# Reading a nanobody interface on a MoaD/ThiS family protein

The surface covered by this nanobody combined hydrophobic side chains on the target's strands, an aspartate-bearing loop leading into a helix, and part of the C-terminal tail. The target was a MoaD/ThiS family protein from Ignisphaera. All structures and effects on binding described here were computed predictions, not measurements.

Target sequence: MPKILLMGSLRNIFGCAEISLDETKEMSFTELIRKLCAKDKRFEQIFEPNGAPRPGYLVLVDQVDVRIFDDMSKILVKSESVITIIPVVHGG

Starting nanobody: EVQLVESGGGLVQAGGSLRLSCVASGITISDDIMAWYRQPPGNERDWVATIVGDQLLYADSVKGRFTVSRDNAKNTLYLQMNSLEPEDTATYYCWDSYRKIWGQGTLVTVSS

The predicted pose of the binder on its target:
């Protein structure tokens, strides 16, 4: 089962540090994010409608920054994958 | 012109140390999510370290040996690499997550 690790202030917002996902098959990152936002609207603060992380967040799939990919629909989330979400503060 | 320029790579004996620099121009990196990646010969890029705010994240293979840091006055990202092993041989790239730009890379060769 893939899982989401929540860091920093997200732990308070979600009330947990880790979410185990109910998916047994591999899927693209963008498809997974669409499903997450449909099940829990709090993820909309993290992700834009197209699945891209909003500027205040670092999102890693198996420790790789998703912004490296030109097309995030090509990122494969496997049953053993770990998605890490880190909220960041930007100076101004 | 916006760019990231790595330097400090070279040939070093196993057990040695190197410090890599990534100097940013045309942008200020002080508040950006910055990372180091490396590409071993014939392989894909692997994550090495990330600096995000005051958090430092490391790949297990380099933890305790490598230190990522940033000098805001010099607009420069650093990677201090100690106790180098032949498996650390790679081209090292710096990455700015928000701007989605890579440096050109600097080659590190660790001989046994």

Residues were numbered sequentially along each chain, not by an antibody scheme. Every substitution was made in the binder, on the running best at the time.

## Trial 1: p.Tyr98Arg

Binder Tyr98, in CDR3, rested against target Arg67. The p.Tyr98Arg variant's predicted binding was judged far worse than the starting design's, and it was dropped. No reliable pose emerged, possibly because the new positive charge repelled Arg67.

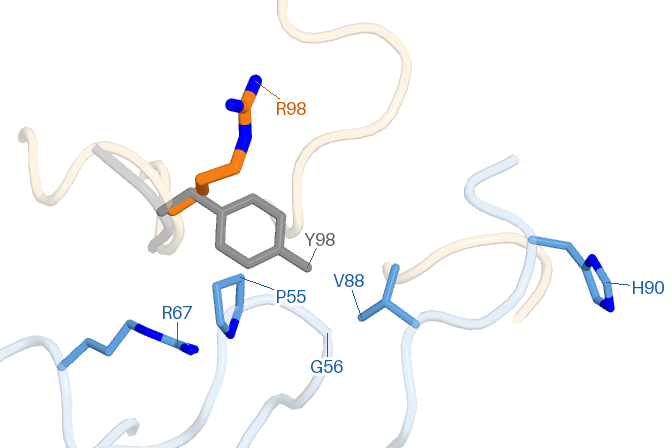
Close-up of p.Tyr98Arg near target Pro55, Gly56 and Arg67, with the old side chain gray, the new one orange and target residues blue. Dashes in these pictures mark polar contacts in a single prediction; the text goes by what most predictions agree on, which may be fewer bonds.

## Trial 2: p.Trp95Gln

Trp95, also in CDR3, hydrogen-bonded to target Asp65 and lay against Arg67 and Ile68. With glutamine in place, modelled binding was much weaker, and tryptophan stayed. The variant could not be placed with confidence. Glutamine can donate a hydrogen bond, but probably could not replace the broad indole surface.

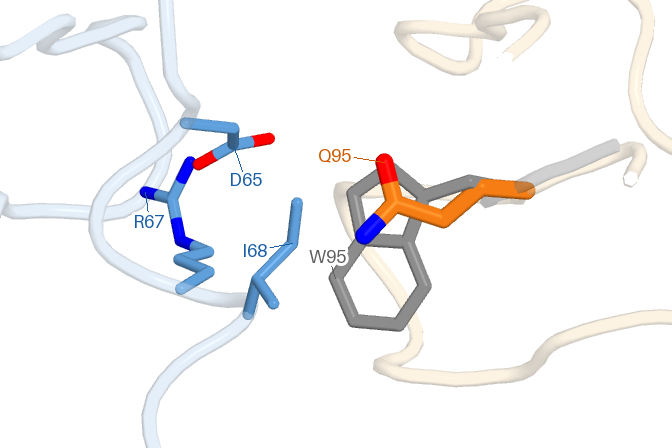
p.Trp95Gln laid onto the earlier design's pose, with target Asp65, Arg67 and Ile68.

## Trial 3: p.Ser97Glu

CDR3 Ser97 hydrogen-bonded to both Asp65 and Arg67 of the target. The call for p.Ser97Glu was that predicted binding fell sharply, so it was set aside. No dependable complex was found. Glutamate might have paired with Arg67, but was perhaps too long and brought negative charge close to Asp65.

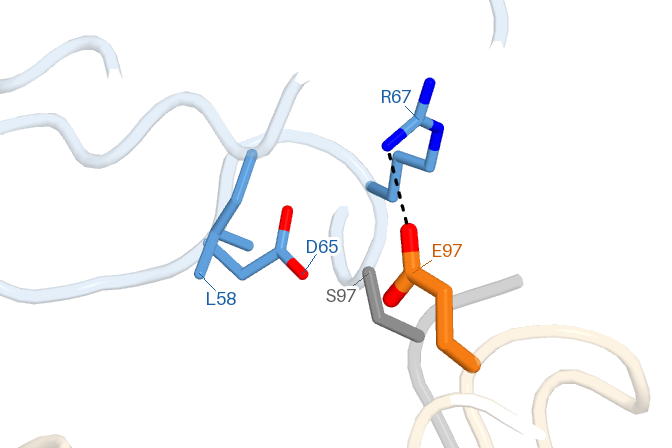
p.Ser97Glu beside target Leu58, Asp65 and Arg67.

## Trial 4: p.Thr50Ser

Thr50, in CDR2, only grazed target Leu58. Introduced into the binder, serine gave a greatly improved computed affinity, and this became the running best. Ser50 still only grazed Leu58, but binder Leu57 now packed against target Ile86. Removing a methyl group may have let CDR2 settle differently.

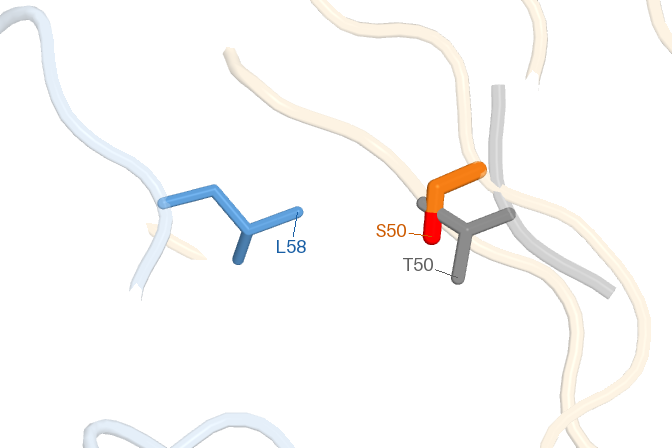
p.Thr50Ser next to target Leu58.

## Trial 5: p.Asp54Phe/p.Ser97Arg

CDR2 Asp54 met the target's tail, making a backbone-to-backbone hydrogen bond with Val89, touching His90 and bonding to the Gly91 backbone. Ser97 bridged target Asp65 and Arg67. Against the running best, predicted binding was judged far worse, and neither substitution was kept. The pose was uncertain. Disturbed tail contacts or an arginine crowding Arg67 could each have been responsible.

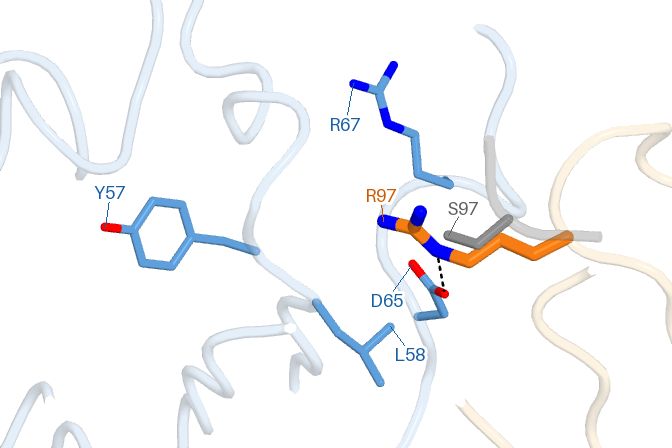
p.Ser97Arg with target Tyr57, Leu58, Asp65 and Arg67.

## Trial 6: p.Ser97Lys

Here the serine bonding to target Asp65 and Arg67 was replaced alone. With lysine in place, expected binding was much weaker than for the running best, which stood. No trustworthy pose resulted. Both charges had now fared badly alone at this position, suggesting that size mattered.

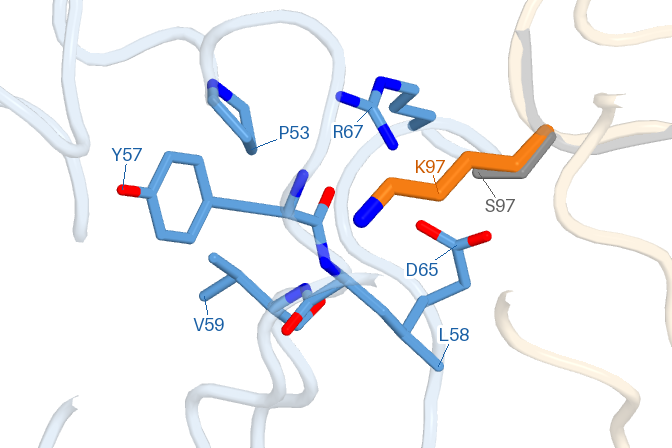
p.Ser97Lys laid onto the earlier design's pose, near target Leu58, Asp65 and Arg67.

## Trial 7: p.Ile33Phe/p.Asp54Asn

CDR1 Ile33 sat against target Leu58 and Val88, while Asp54 held the tail. The call for this pair was a steep drop in predicted binding, and it was discarded. Phe33 kept both partners and added target Gly56 and Tyr57, but Asn54 made no lasting contact and binder Val52 lost target Val88. The ring may have displaced CDR2, or asparagine may have released the tail; the trial could not separate these possibilities.

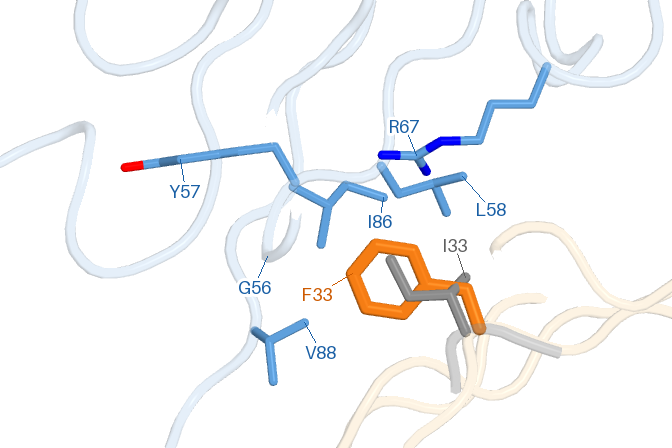
p.Ile33Phe among target Gly56, Tyr57, Leu58 and Val88.

## Trial 8: p.Asp31Asn/p.Tyr98Glu

In the running best, CDR1 Asp31 had no persistent target contact. Tyr98 touched target Pro55 and Arg67 and hydrogen-bonded to the Gly56 backbone. Together, the substitutions left computed affinity roughly conserved, and they were not adopted. Asn31 stayed free, and Glu98 kept only the Gly56 bond. Binder Ile33 gained target Gly56 and Tyr57, perhaps offsetting the lost ring contacts.

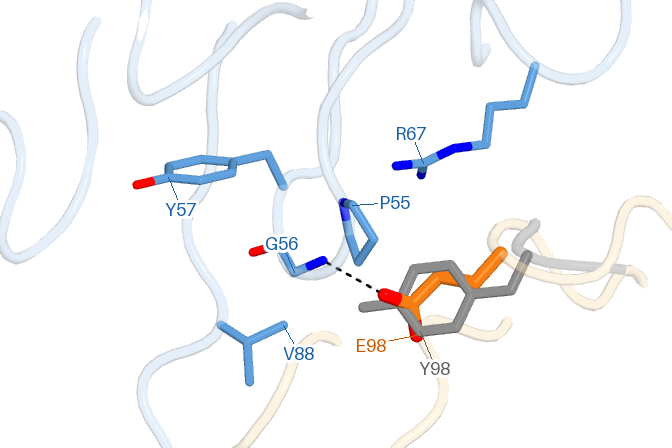
p.Tyr98Glu with target Pro55, Gly56 and Arg67.

## Trial 9: p.Leu57Val

Binder Leu57, in CDR2, leaned on target Ile86. The valine variant's predicted binding was judged better, making it the running best. Val57 retained Ile86, while binder Ile33 gained target Tyr57 and framework Trp47 gained target Leu60. The shorter side chain plausibly allowed a closer fit across the strands.

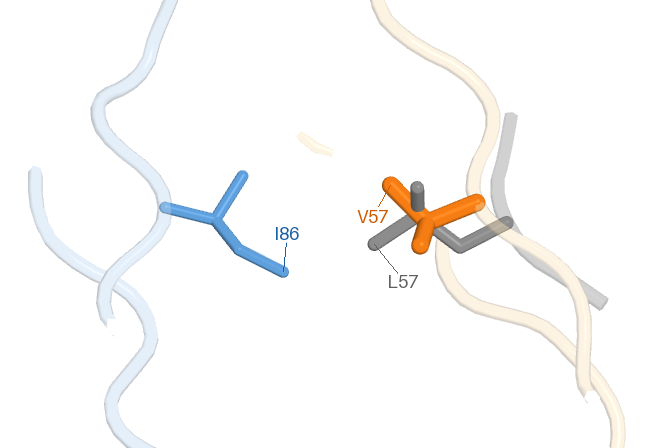
p.Leu57Val against target Ile86.

## Trial 10: p.Ser97Gln

Ser97 still linked target Asp65 and Arg67. With glutamine in place, modelled binding was far weaker, so serine remained. Again the pose was unreliable. Because glutamine is neutral, charge alone could not explain this position, and a pocket sized for a short side chain best fitted all the replacements.

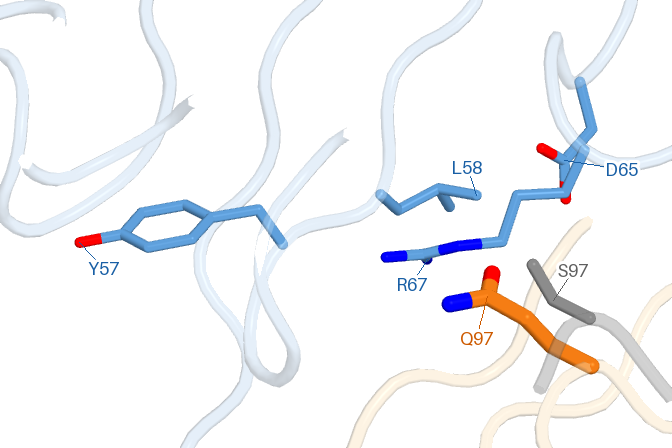
p.Ser97Gln near target Leu58, Asp65 and Arg67.

## Trial 11: p.Asp31Tyr/p.Tyr98Asn

Asp31 lacked a stable partner, and Tyr98 contacted target Pro55, Gly56 and Arg67. The call for this pair was that predicted binding rose, and both entered the running best. Tyr31 made no lasting contact, whereas Asn98 hydrogen-bonded to the target's Pro55 backbone. A compact amide may suit that loop, although neither substitution was tested alone.

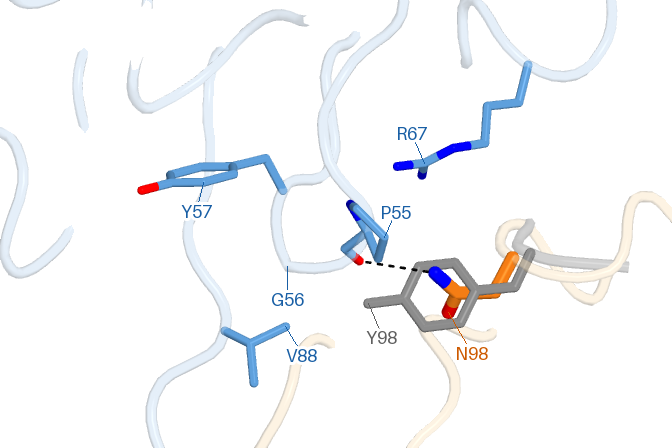
p.Tyr98Asn beside target Pro55, Gly56 and Arg67.

## Trial 12: p.Asn98Lys

Binder Asn98 bonded to the backbone of target Pro55. Introducing lysine severely compromised computed affinity, and asparagine was retained. No convincing pose was obtained. As with arginine here, repulsion from target Arg67 was a likely cause.

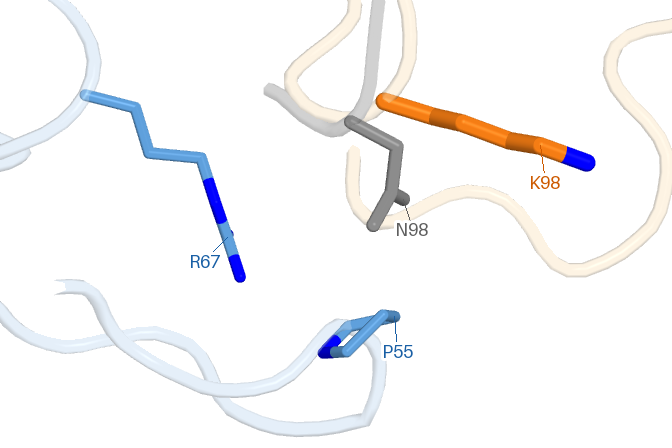
p.Asn98Lys laid onto the earlier design's pose, with target Pro55 and Arg67.

## Trial 13: p.Ser50Thr/p.Val57Leu

These substitutions restored the starting CDR2, replacing Ser50, which brushed target Leu58, and Val57, which rested on target Ile86. Predicted binding was judged far worse, and the running best stood. Thr50 and Leu57 both brushed Leu58, but Leu57 only grazed Ile86. Binder Ile33 lost target Tyr57, and Trp47 lost target Leu60. This supported the idea that extra bulk here hindered a close fit.

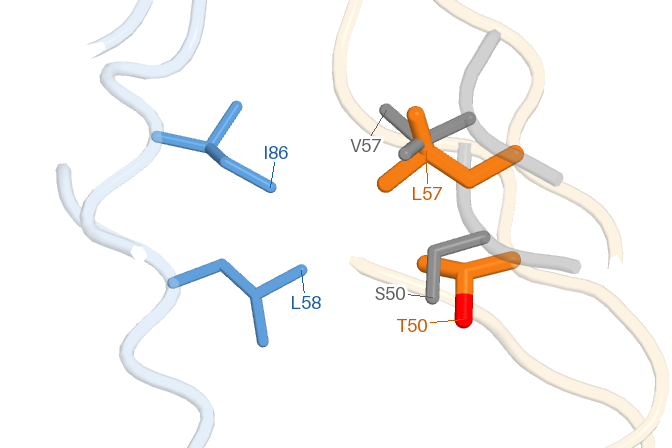
p.Ser50Thr/p.Val57Leu with target Leu58 and Ile86.

## Trial 14: p.Ser50Gly

Binder Ser50 made only glancing contact with target Leu58. With glycine in place, expected binding was much weaker, so serine stayed. Gly50 had no consistent contact, a change too small to explain the result. Serine may have supported the shape of CDR2 without threonine's bulk.

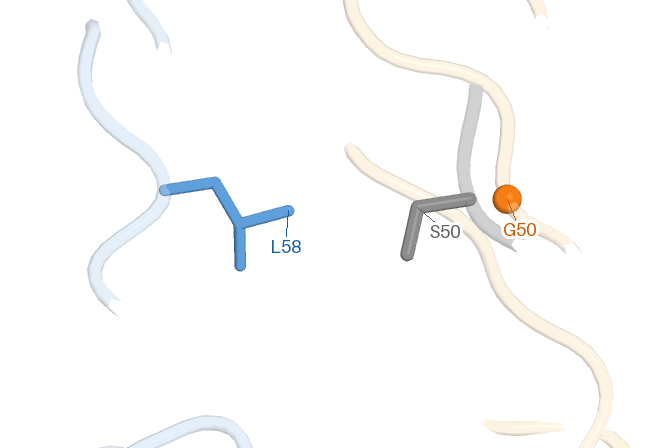
p.Ser50Gly near target Leu58.

## Trial 15: p.Asn98Met

Asn98 supplied the hydrogen bond to target Pro55. The call for methionine was that predicted binding went down, and it was not kept. Met98 merely skimmed Pro55, and binder Ile33 lost target Tyr57. A nonpolar side chain probably could not replace the backbone bonding seen with tyrosine, glutamate and asparagine.

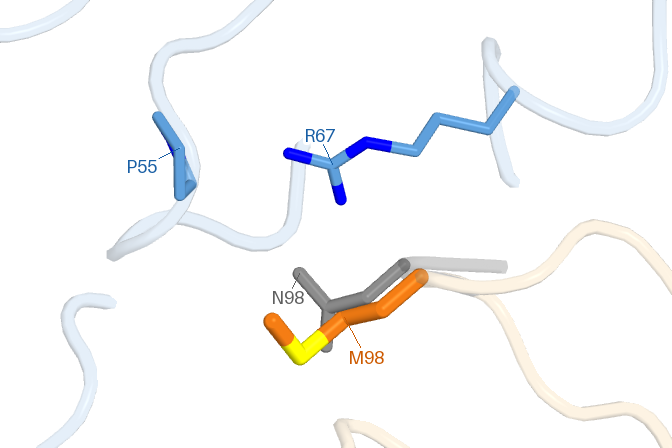
p.Asn98Met with target Pro55 and Arg67.

## Trial 16: p.Gly53Ile

CDR2 Gly53 lightly touched target Val88 and Val89. Introduced there, isoleucine badly compromised modelled affinity, and glycine remained. The complex could not be placed reliably. A branched side chain may have collided with the tail or strained the CDR2 turn.

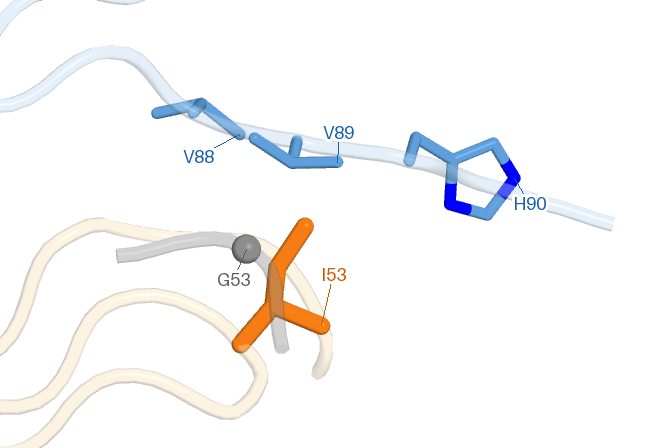
p.Gly53Ile beside target Val88, Val89 and His90.

## Trial 17: p.Ile33Leu

Binder Ile33 nestled against target Tyr57, Leu58 and Val88. The leucine variant's predicted binding was judged far worse, leaving the running best unchanged. It had no credible pose. Since these residues are isomers, the position of the branch probably mattered more than hydrophobicity.

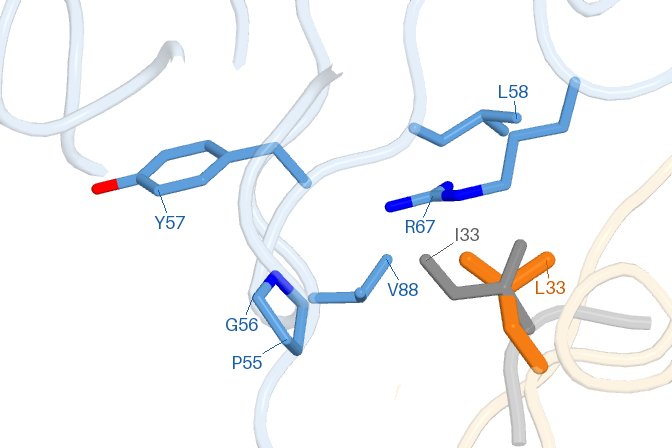
p.Ile33Leu among target Tyr57, Leu58 and Val88.

## Trial 18: p.Tyr31Phe/p.Asn98Gly

Tyr31 had no regular partner, while Asn98 bonded to target Pro55. With both substitutions in place, computed binding was far weaker, and neither was kept. Phe31 remained free, Gly98 only grazed target Arg67, and binder Ile33 gained target Gly56. The lost hydrogen bond or a more flexible CDR3 could explain the drop, but a contribution from Phe31 could not be excluded.

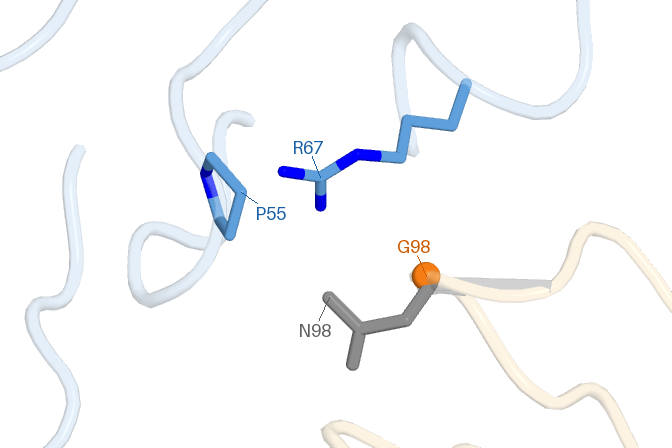
p.Asn98Gly near target Pro55 and Arg67.

## The resulting design

The overall best came from trial 11 and carried p.Asp31Tyr/p.Thr50Ser/p.Leu57Val/p.Tyr98Asn. Its predicted binding was far better than the starting design's, and its interface was modelled with confidence.

Final nanobody: EVQLVESGGGLVQAGGSLRLSCVASGITISYDIMAWYRQPPGNERDWVASIVGDQLVYADSVKGRFTVSRDNAKNTLYLQMNSLEPEDTATYYCWDSNRKIWGQGTLVTVSS

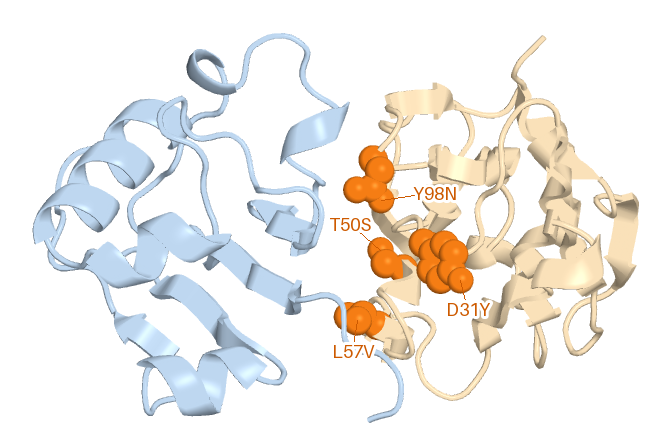
The whole final complex, with the target pale blue, the binder pale orange and side chains that differ from the start as orange spheres.

## What this target wanted from a binder

Around target Asp65, Arg67 and Ile68, the predictions favored a large aromatic hydrogen-bond donor, binder Trp95, and a short hydroxyl side chain, Ser97. Binder Tyr37 also bonded to the Asp65 backbone and joined Trp102 against Ile68, while Lys100 lay against Arg67; these three were never varied.

On the target's hydrophobic patch of Tyr57, Leu58, Leu60, Ile86 and Val88, the predictions favored a close fit, with binder Ile33 and Val57 alongside the unvaried Val52 and Trp47. In CDR2 they preferred serine at 50 and glycine at 53. Binder position 98 did best with a neutral polar side chain bonding to the target backbone at Pro55 or Gly56. The roles of positions 31 and 54 remained unresolved, as neither was changed alone.

The predictions argued against longer side chains at binder position 97, positive charge or methionine at 98, glutamine at 95, leucine at 33, glycine at 50, and added bulk at 50, 53 or 57.